Mutating a minibinder against coenzyme F420 hydrogenase subunit delta

The binder covers a surface of Syntrophobacteraceae coenzyme F420 hydrogenase subunit delta made of helices, where acidic and hydrophobic side chains mingle, and of neighbouring loops. All structures and binding effects here are computed, not measured.

Target sequence: MNERSRLFSAAAVVLGCGNTLFGDDGFGPTVAEALATHALCPAHACVVDAGTAAADLLFDLVLSPQKPKALFIVDAVQMSGRNPGELFWLALEDIPAAKRADFLMHQFPSADLLRELAQEGGVKVAVLAVQAGWIPNHVAPGLSESVARAVPHAVEILLKALASERPAVA

Starting binder, with three helices: PTPEESAAILAEGRRAIDETQAKIERKARENPGDYTREIYLEDQQEVLDLREKYLGKAYPDKWPKILSMIRRNREEI

Structure prediction before any mutation:
Amino acid sequence: MNERSRLFSAAAVVLGCGNTLFGDDGFGPTVAEALATHALCPAHACVVDAGTAAADLLFDLVLSPQKPKALFIVDAVQMSGRNPGELFWLALEDIPAAKRADFLMHQFPSADLLRELAQEGGVKVAVLAVQAGWIPNHVAPGLSESVARAVPHAVEILLKALASERPAVA
Amino acid sequence: PTPEESAAILAEGRRAIDETQAKIERKARENPGDYTREIYLEDQQEVLDLREKYLGKAYPDKWPKILSMIRRNREEI
């Protein structure tokens, strides 16, 4: 059984993106794990620790004839004017500016792929971003204090968002 | 290619990419203080090349659009 087939059939998909080896870049996978084990996580949600495989999963979604109704990306970014640990919904057009050259842009989902899903796939695409406080230039796992404190808040935001994507089945 | 042939090509590509990523992760864990983002980006070029290869084989009719998205993303790096 192809484990990726659940991505195509779920009402909502949550992808925790990033690399836990590099400080705050581990935010997405950490949120995904916390959400997946949360008592209120709805059955209609497919929550995935995408880690470094996010790009592969996105190409699968773009190319699949069957797609989920909603896709939530969870990742760390660096944007001017935001404080470390701040959570916000990131507009797709702001994705290139949110990823500096030294922030391993390979890990963040391509704006073109996400736009393709939204425009041609009919998928509601939303990116929940945290402002990173620390992303080391070498392997150093662990979230900064401000980003770690954001994890439970991100879970609550996602639980609320997932409730609004509930399928119309009793 | 048929949908079944495309799926087989993508499965082969995923296996190759997973093996490459496992080697990269092992390299990173063996020398964590010396494994930089610059080295990580260099190591990830092999993954990007593999993805390009297998997507091109699996979806030749859609390849120009997919390729433009892949190359634009690489330029942002």

Each mutant is built on, and compared with, the working design, meaning the best so far.

Problem: Going by the prediction, would I regret ordering R37W?

Solution: Not really; predicted binding is about unchanged, so Arg37 stays. On the binder's second helix, it rests against target Phe103 and Asn137. Tryptophan also reaches Phe22, Met105 and Ile135, to no clear benefit. Both share a backbone hydrogen bond with Asn137.

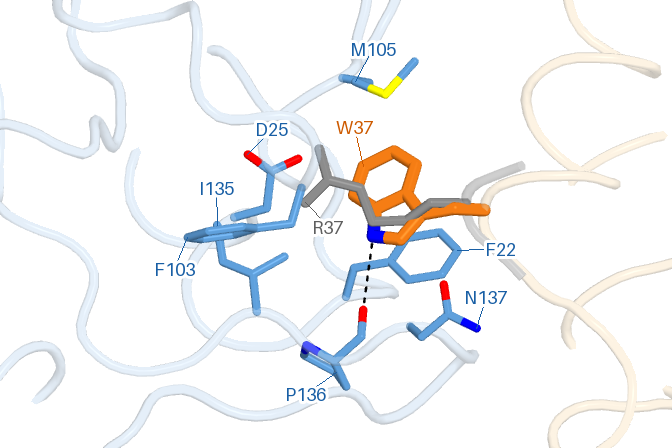
R37W near target Phe22, Phe103 and Asn137, with the old side chain gray, the new one orange and target residues blue. These views use one predicted model apiece and draw its polar contacts as dashes; only those that persist from model to model count as bonds in the text.

Problem: Could R37A/R51L/Y59P cost the binder some of its grip?

Solution: Yes, the predicted grip loosens greatly, and the mutant is dropped. No reliable complex emerges. The mutations remove Arg37's bulk, Arg51's salt bridge to target Asp56 and the ring of loop residue Tyr59 from target Leu63. Proline may also distort that loop, but the blame cannot be apportioned.

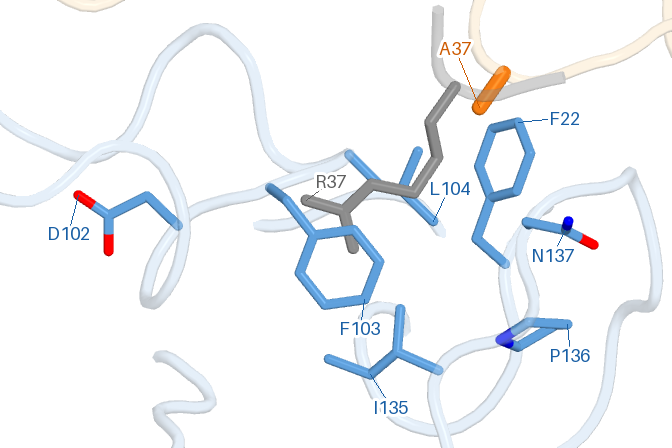
R37A near target Phe22, Phe103 and Asn137.

Problem: Label L10K/Y40F as a predicted gain, loss or neutral for binding.

Solution: Gain; this becomes the working design. On the second helix, Tyr40 lies against target Leu104, while phenylalanine also meets Phe22 and Thr52. Shedding the hydroxyl may suit this largely nonpolar spot. Position 10, on the first helix, has no lasting contact either way, though neither mutation is tested alone.

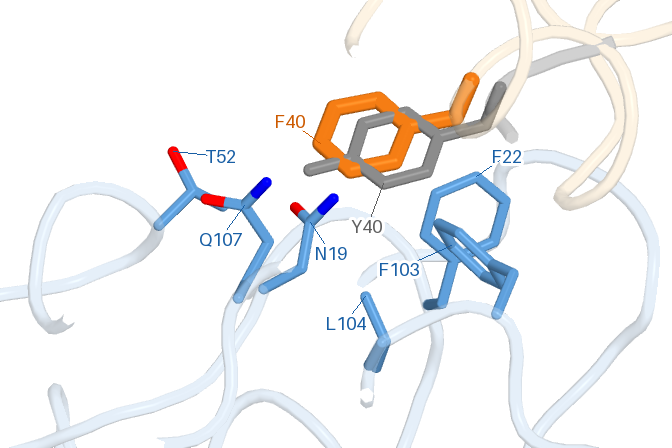
Y40F near target Phe22, Thr52 and Leu104.

Problem: Is R37I/N73D an order I'd regret?

Solution: Not really; modelled binding holds level, and the working design stands. Ile37 keeps the backbone bond to target Asn137 but loses arginine's bond to Pro136. On the third helix, Asn73 touches target Ser110. Aspartate adds hydrogen bonds there and nearby, but repulsion from target Asp112 may offset them.

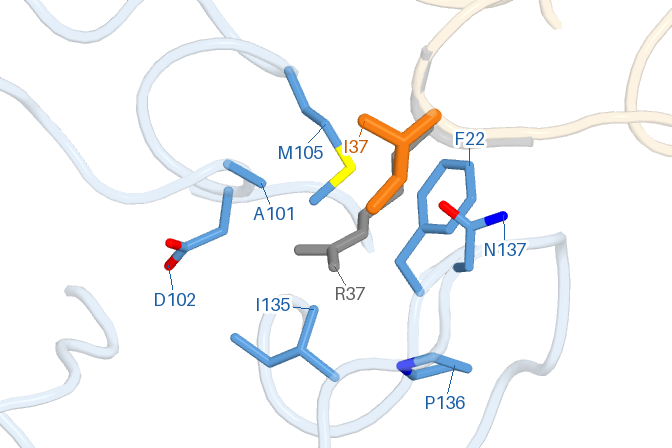
R37I near target Phe22, Met105 and Asn137.

Problem: Could Q21R/P32A/D34K weaken the binder's hold?

Solution: No, the predicted hold tightens, and all three are carried forward. Gln21, on the first helix, only grazes the target. Arginine bonds to the backbone of target Thr52, rests on Ala53 and forms a salt bridge with Asp56, making it the likeliest contributor. In the binder's loop, Ala32 touches target Val139 as proline does, and Lys34 merely brushes His138.

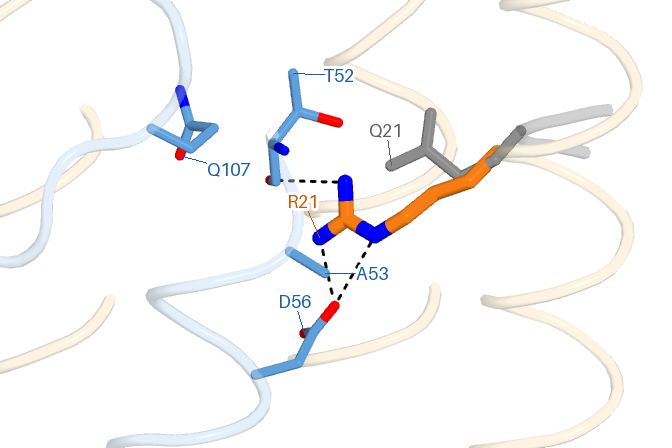
Q21R near target Thr52, Ala53 and Asp56.

Problem: Is E38D/L41S a gain, a loss or neutral for computed binding?

Solution: Neutral; neither is kept. Both second-helix positions are peripheral: 38 loses a faint touch on target Asn137, and 41 picks one up on Met105. The binder shifts, trading contacts along its third helix.

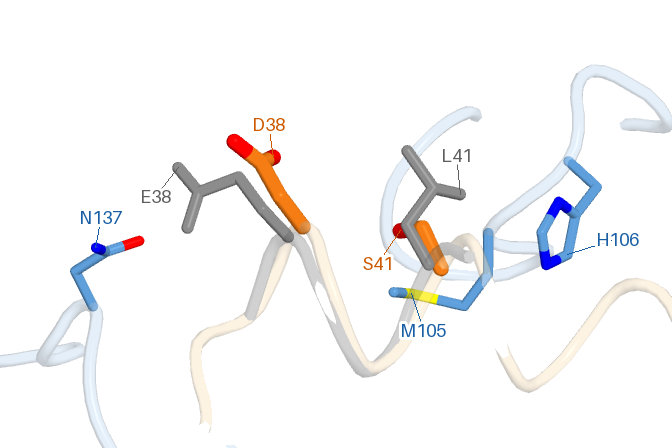
E38D and L41S near target Met105, His106 and Asn137.

Problem: Would I be sorry to have ordered I17M?

Solution: No, it improves predicted binding and joins the working design. Ile17, on the first helix, scarcely reaches target Asp56, whereas methionine settles against it. The longer, flexible side chain probably fills a gap. Binder Phe40 also renews its contact with target Phe22.

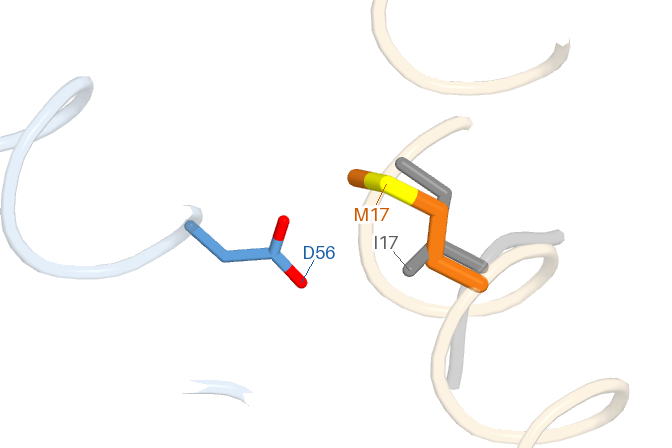
I17M beside target Asp56.

Problem: Could L55F loosen the binder's grip?

Solution: No, the modelled grip tightens, and Phe55 is adopted. Leu55, on the second helix, contacts target Phe59; the larger ring spans Phe59, Asp60 and Leu63, plausibly covering this hydrophobic patch better. The binder repositions, so Lys10 pairs with target Asp60 and Trp63 meets Phe59. Meanwhile, binder Lys65 loses its salt bridge to Glu116, and Met69 leaves Phe59 and Leu113.

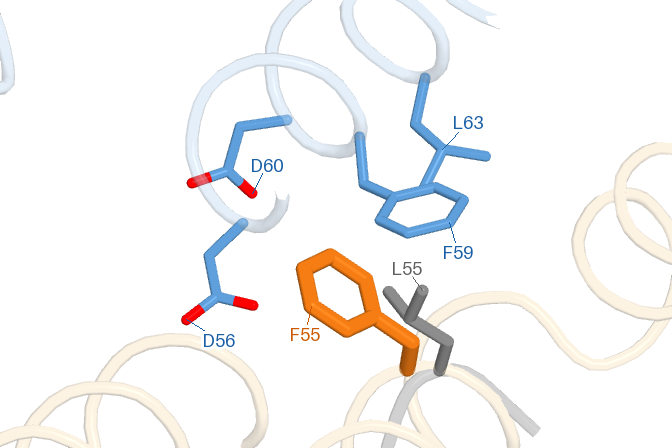
L55F near target Phe59, Asp60 and Leu63.

Problem: Label R37Y/R51A as gain, loss or neutral for predicted binding.

Solution: Neutral; both arginines stay. Tyr37 gives up the salt bridge Arg37 now makes with target Asp102, but hydrogen-bonds to Asp25 and Gln107. Ala51 still touches target Phe59 but cannot pair with Asp56. New contacts in a shifted pose may compensate, including binder Gln44's bond to the target's Thr52 backbone.

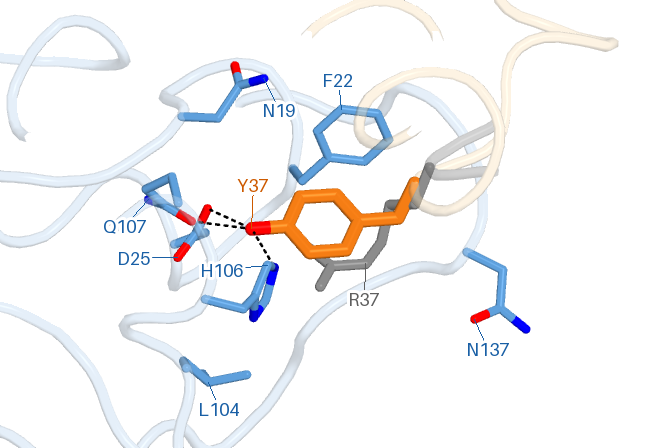
R37Y near target Phe22, Asp25 and Gln107.

Problem: Is R14H/D18L/L41S something I'd regret ordering?

Solution: Not really; expected binding is much the same, and nothing is carried forward. Arg14, on the first helix, sits near the like charge of target Arg4. Histidine instead hydrogen-bonds to Arg4 and Asp60, which looks favorable, so the contacts leave the tie unexplained. Positions 18 and 41 stay clear of the target.

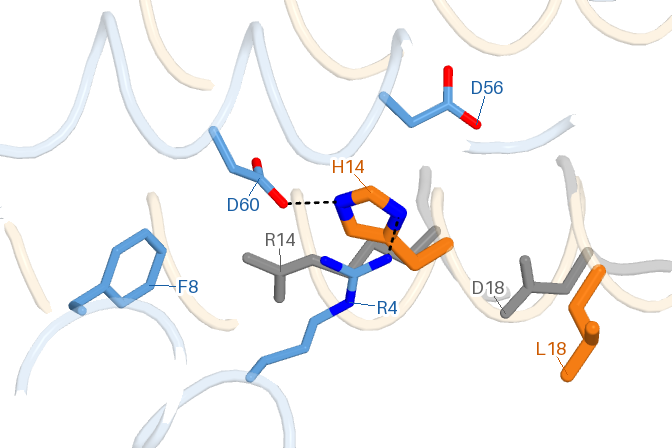
R14H and D18L, with target Arg4, Asp56 and Asp60.

Problem: Could E75A cost the binder any grip?

Solution: No, the predicted grip stays about as before, and Glu75 remains. Neither side chain engages the target from this spot in the binder's tail.

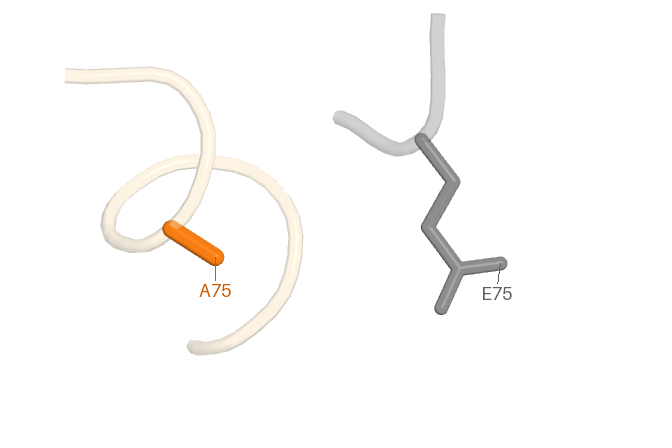
E75A, with the old binder laid onto the new pose and no target residue close enough to draw.

Problem: Classify N73F/E75Y as gain, loss or neutral for modelled binding.

Solution: Loss; the mutant is set aside. Asn73 now hydrogen-bonds to target Asp112, which phenylalanine cannot do; the ring lies against Phe108, Pro109 and Ser110 instead. Binder Ile66, Met69 and Ile70 each lose contact with part of the target, suggesting an unsettled third helix. Tyr75 has no steady partner, although its effect is not isolated.

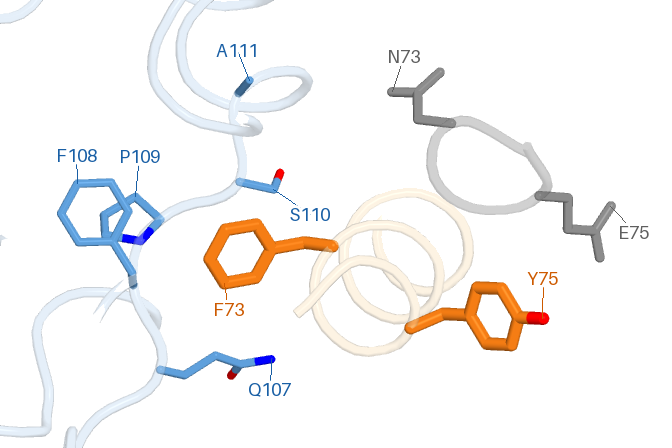
N73F and E75Y, with target Phe108, Pro109 and Ser110 and the old binder laid onto the new pose.

Problem: Would I regret ordering A32M/I70M/R74Y?

Solution: Probably; predicted binding gets worse, so the working design stands. Met32 keeps alanine's contact with target Val139. On the third helix, Met70 retains target Phe59 but loses Asp112, and Tyr74 swaps a salt bridge to Asp112 for backbone bonds to Met105 and His106. Binder Arg72 takes over the bridge, but Phe55, Ile66 and Met69 shed contacts, so disturbed packing may be the cost.

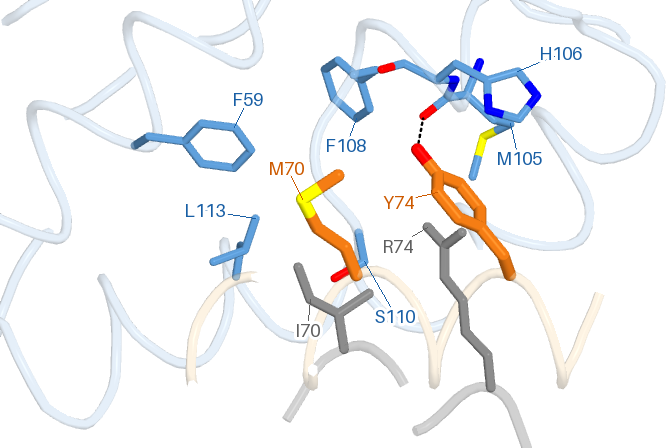
R74Y and I70M near target Phe59, Met105 and His106, with the old binder laid onto the new pose.

Problem: Could R21F/Y35E/T36E reduce the binder's grip?

Solution: Yes, the predicted grip falls sharply, with no trustworthy docking, and the mutant is discarded. Phe21 cannot form arginine's salt bridge to target Asp56. In the binder's loop, glutamates replace Tyr35, which lies on target Phe22 and Val139, and Thr36, which touches His138. Lost packing and added negative charge on an acid-rich target could both contribute.

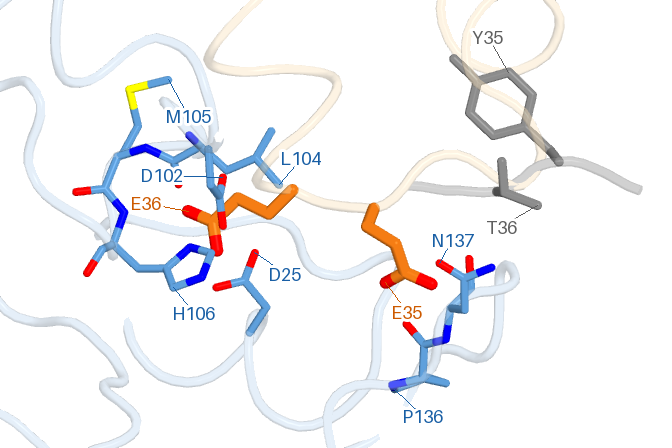
T36E and Y35E, with target Asp25, Asp102 and Asn137 and the mutant laid onto the earlier design's pose.

Problem: Label K34R as gain, loss or neutral for computed binding.

Solution: Neutral; Lys34 stays. Either positive side chain only skims target His138 from the binder's loop.

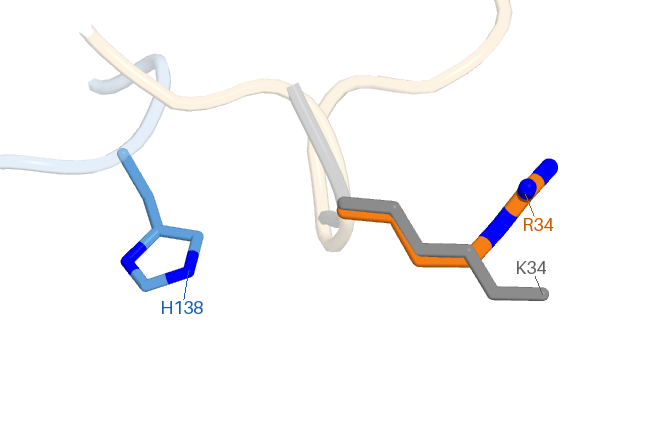
K34R beside target His138.

The best design overall is L10K/I17M/Q21R/P32A/D34K/Y40F/L55F, predicted to bind far better than the start, with a confidently modelled interface.

Final sequence: PTPEESAAIKAEGRRAMDETRAKIERKARENAGKYTREIFLEDQQEVLDLREKYFGKAYPDKWPKILSMIRRNREEI

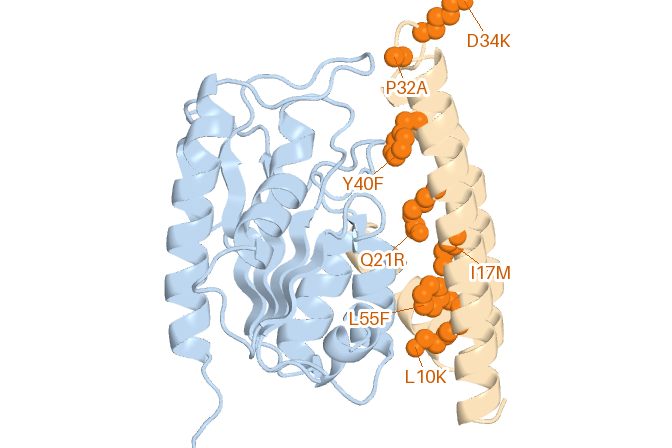
The final complex, with the target pale blue, the binder pale orange and side chains that differ from the start as orange spheres.

The predictions favor hydrophobic cover for target Phe59 and Leu63, supplied by an aromatic ring at binder position 55 together with Tyr59, Trp63, Ile66 and Ile70. They also favor binder Tyr35 and Phe40 against target Phe22, with backbone bonds from positions 35 and 37 to target Val139 and Asn137.

The target's acids suit long or polar partners: binder Met17 and Arg21 at Asp56, Lys10 at Asp60, and Asn73 and Arg74 at Asp112. Position 37 accepts varied sizeable side chains, and Arg51's salt bridge appears dispensable alongside Tyr37. Positions 18, 34, 38, 41 and 75 seem to offer little.

The predictions argue against aromatics at 73 or 74, against an acidic loop combined with loss of Arg21, and against stripping 37, 51 and 59 together. Each warning comes from combined mutations, so none is pinned to a single residue.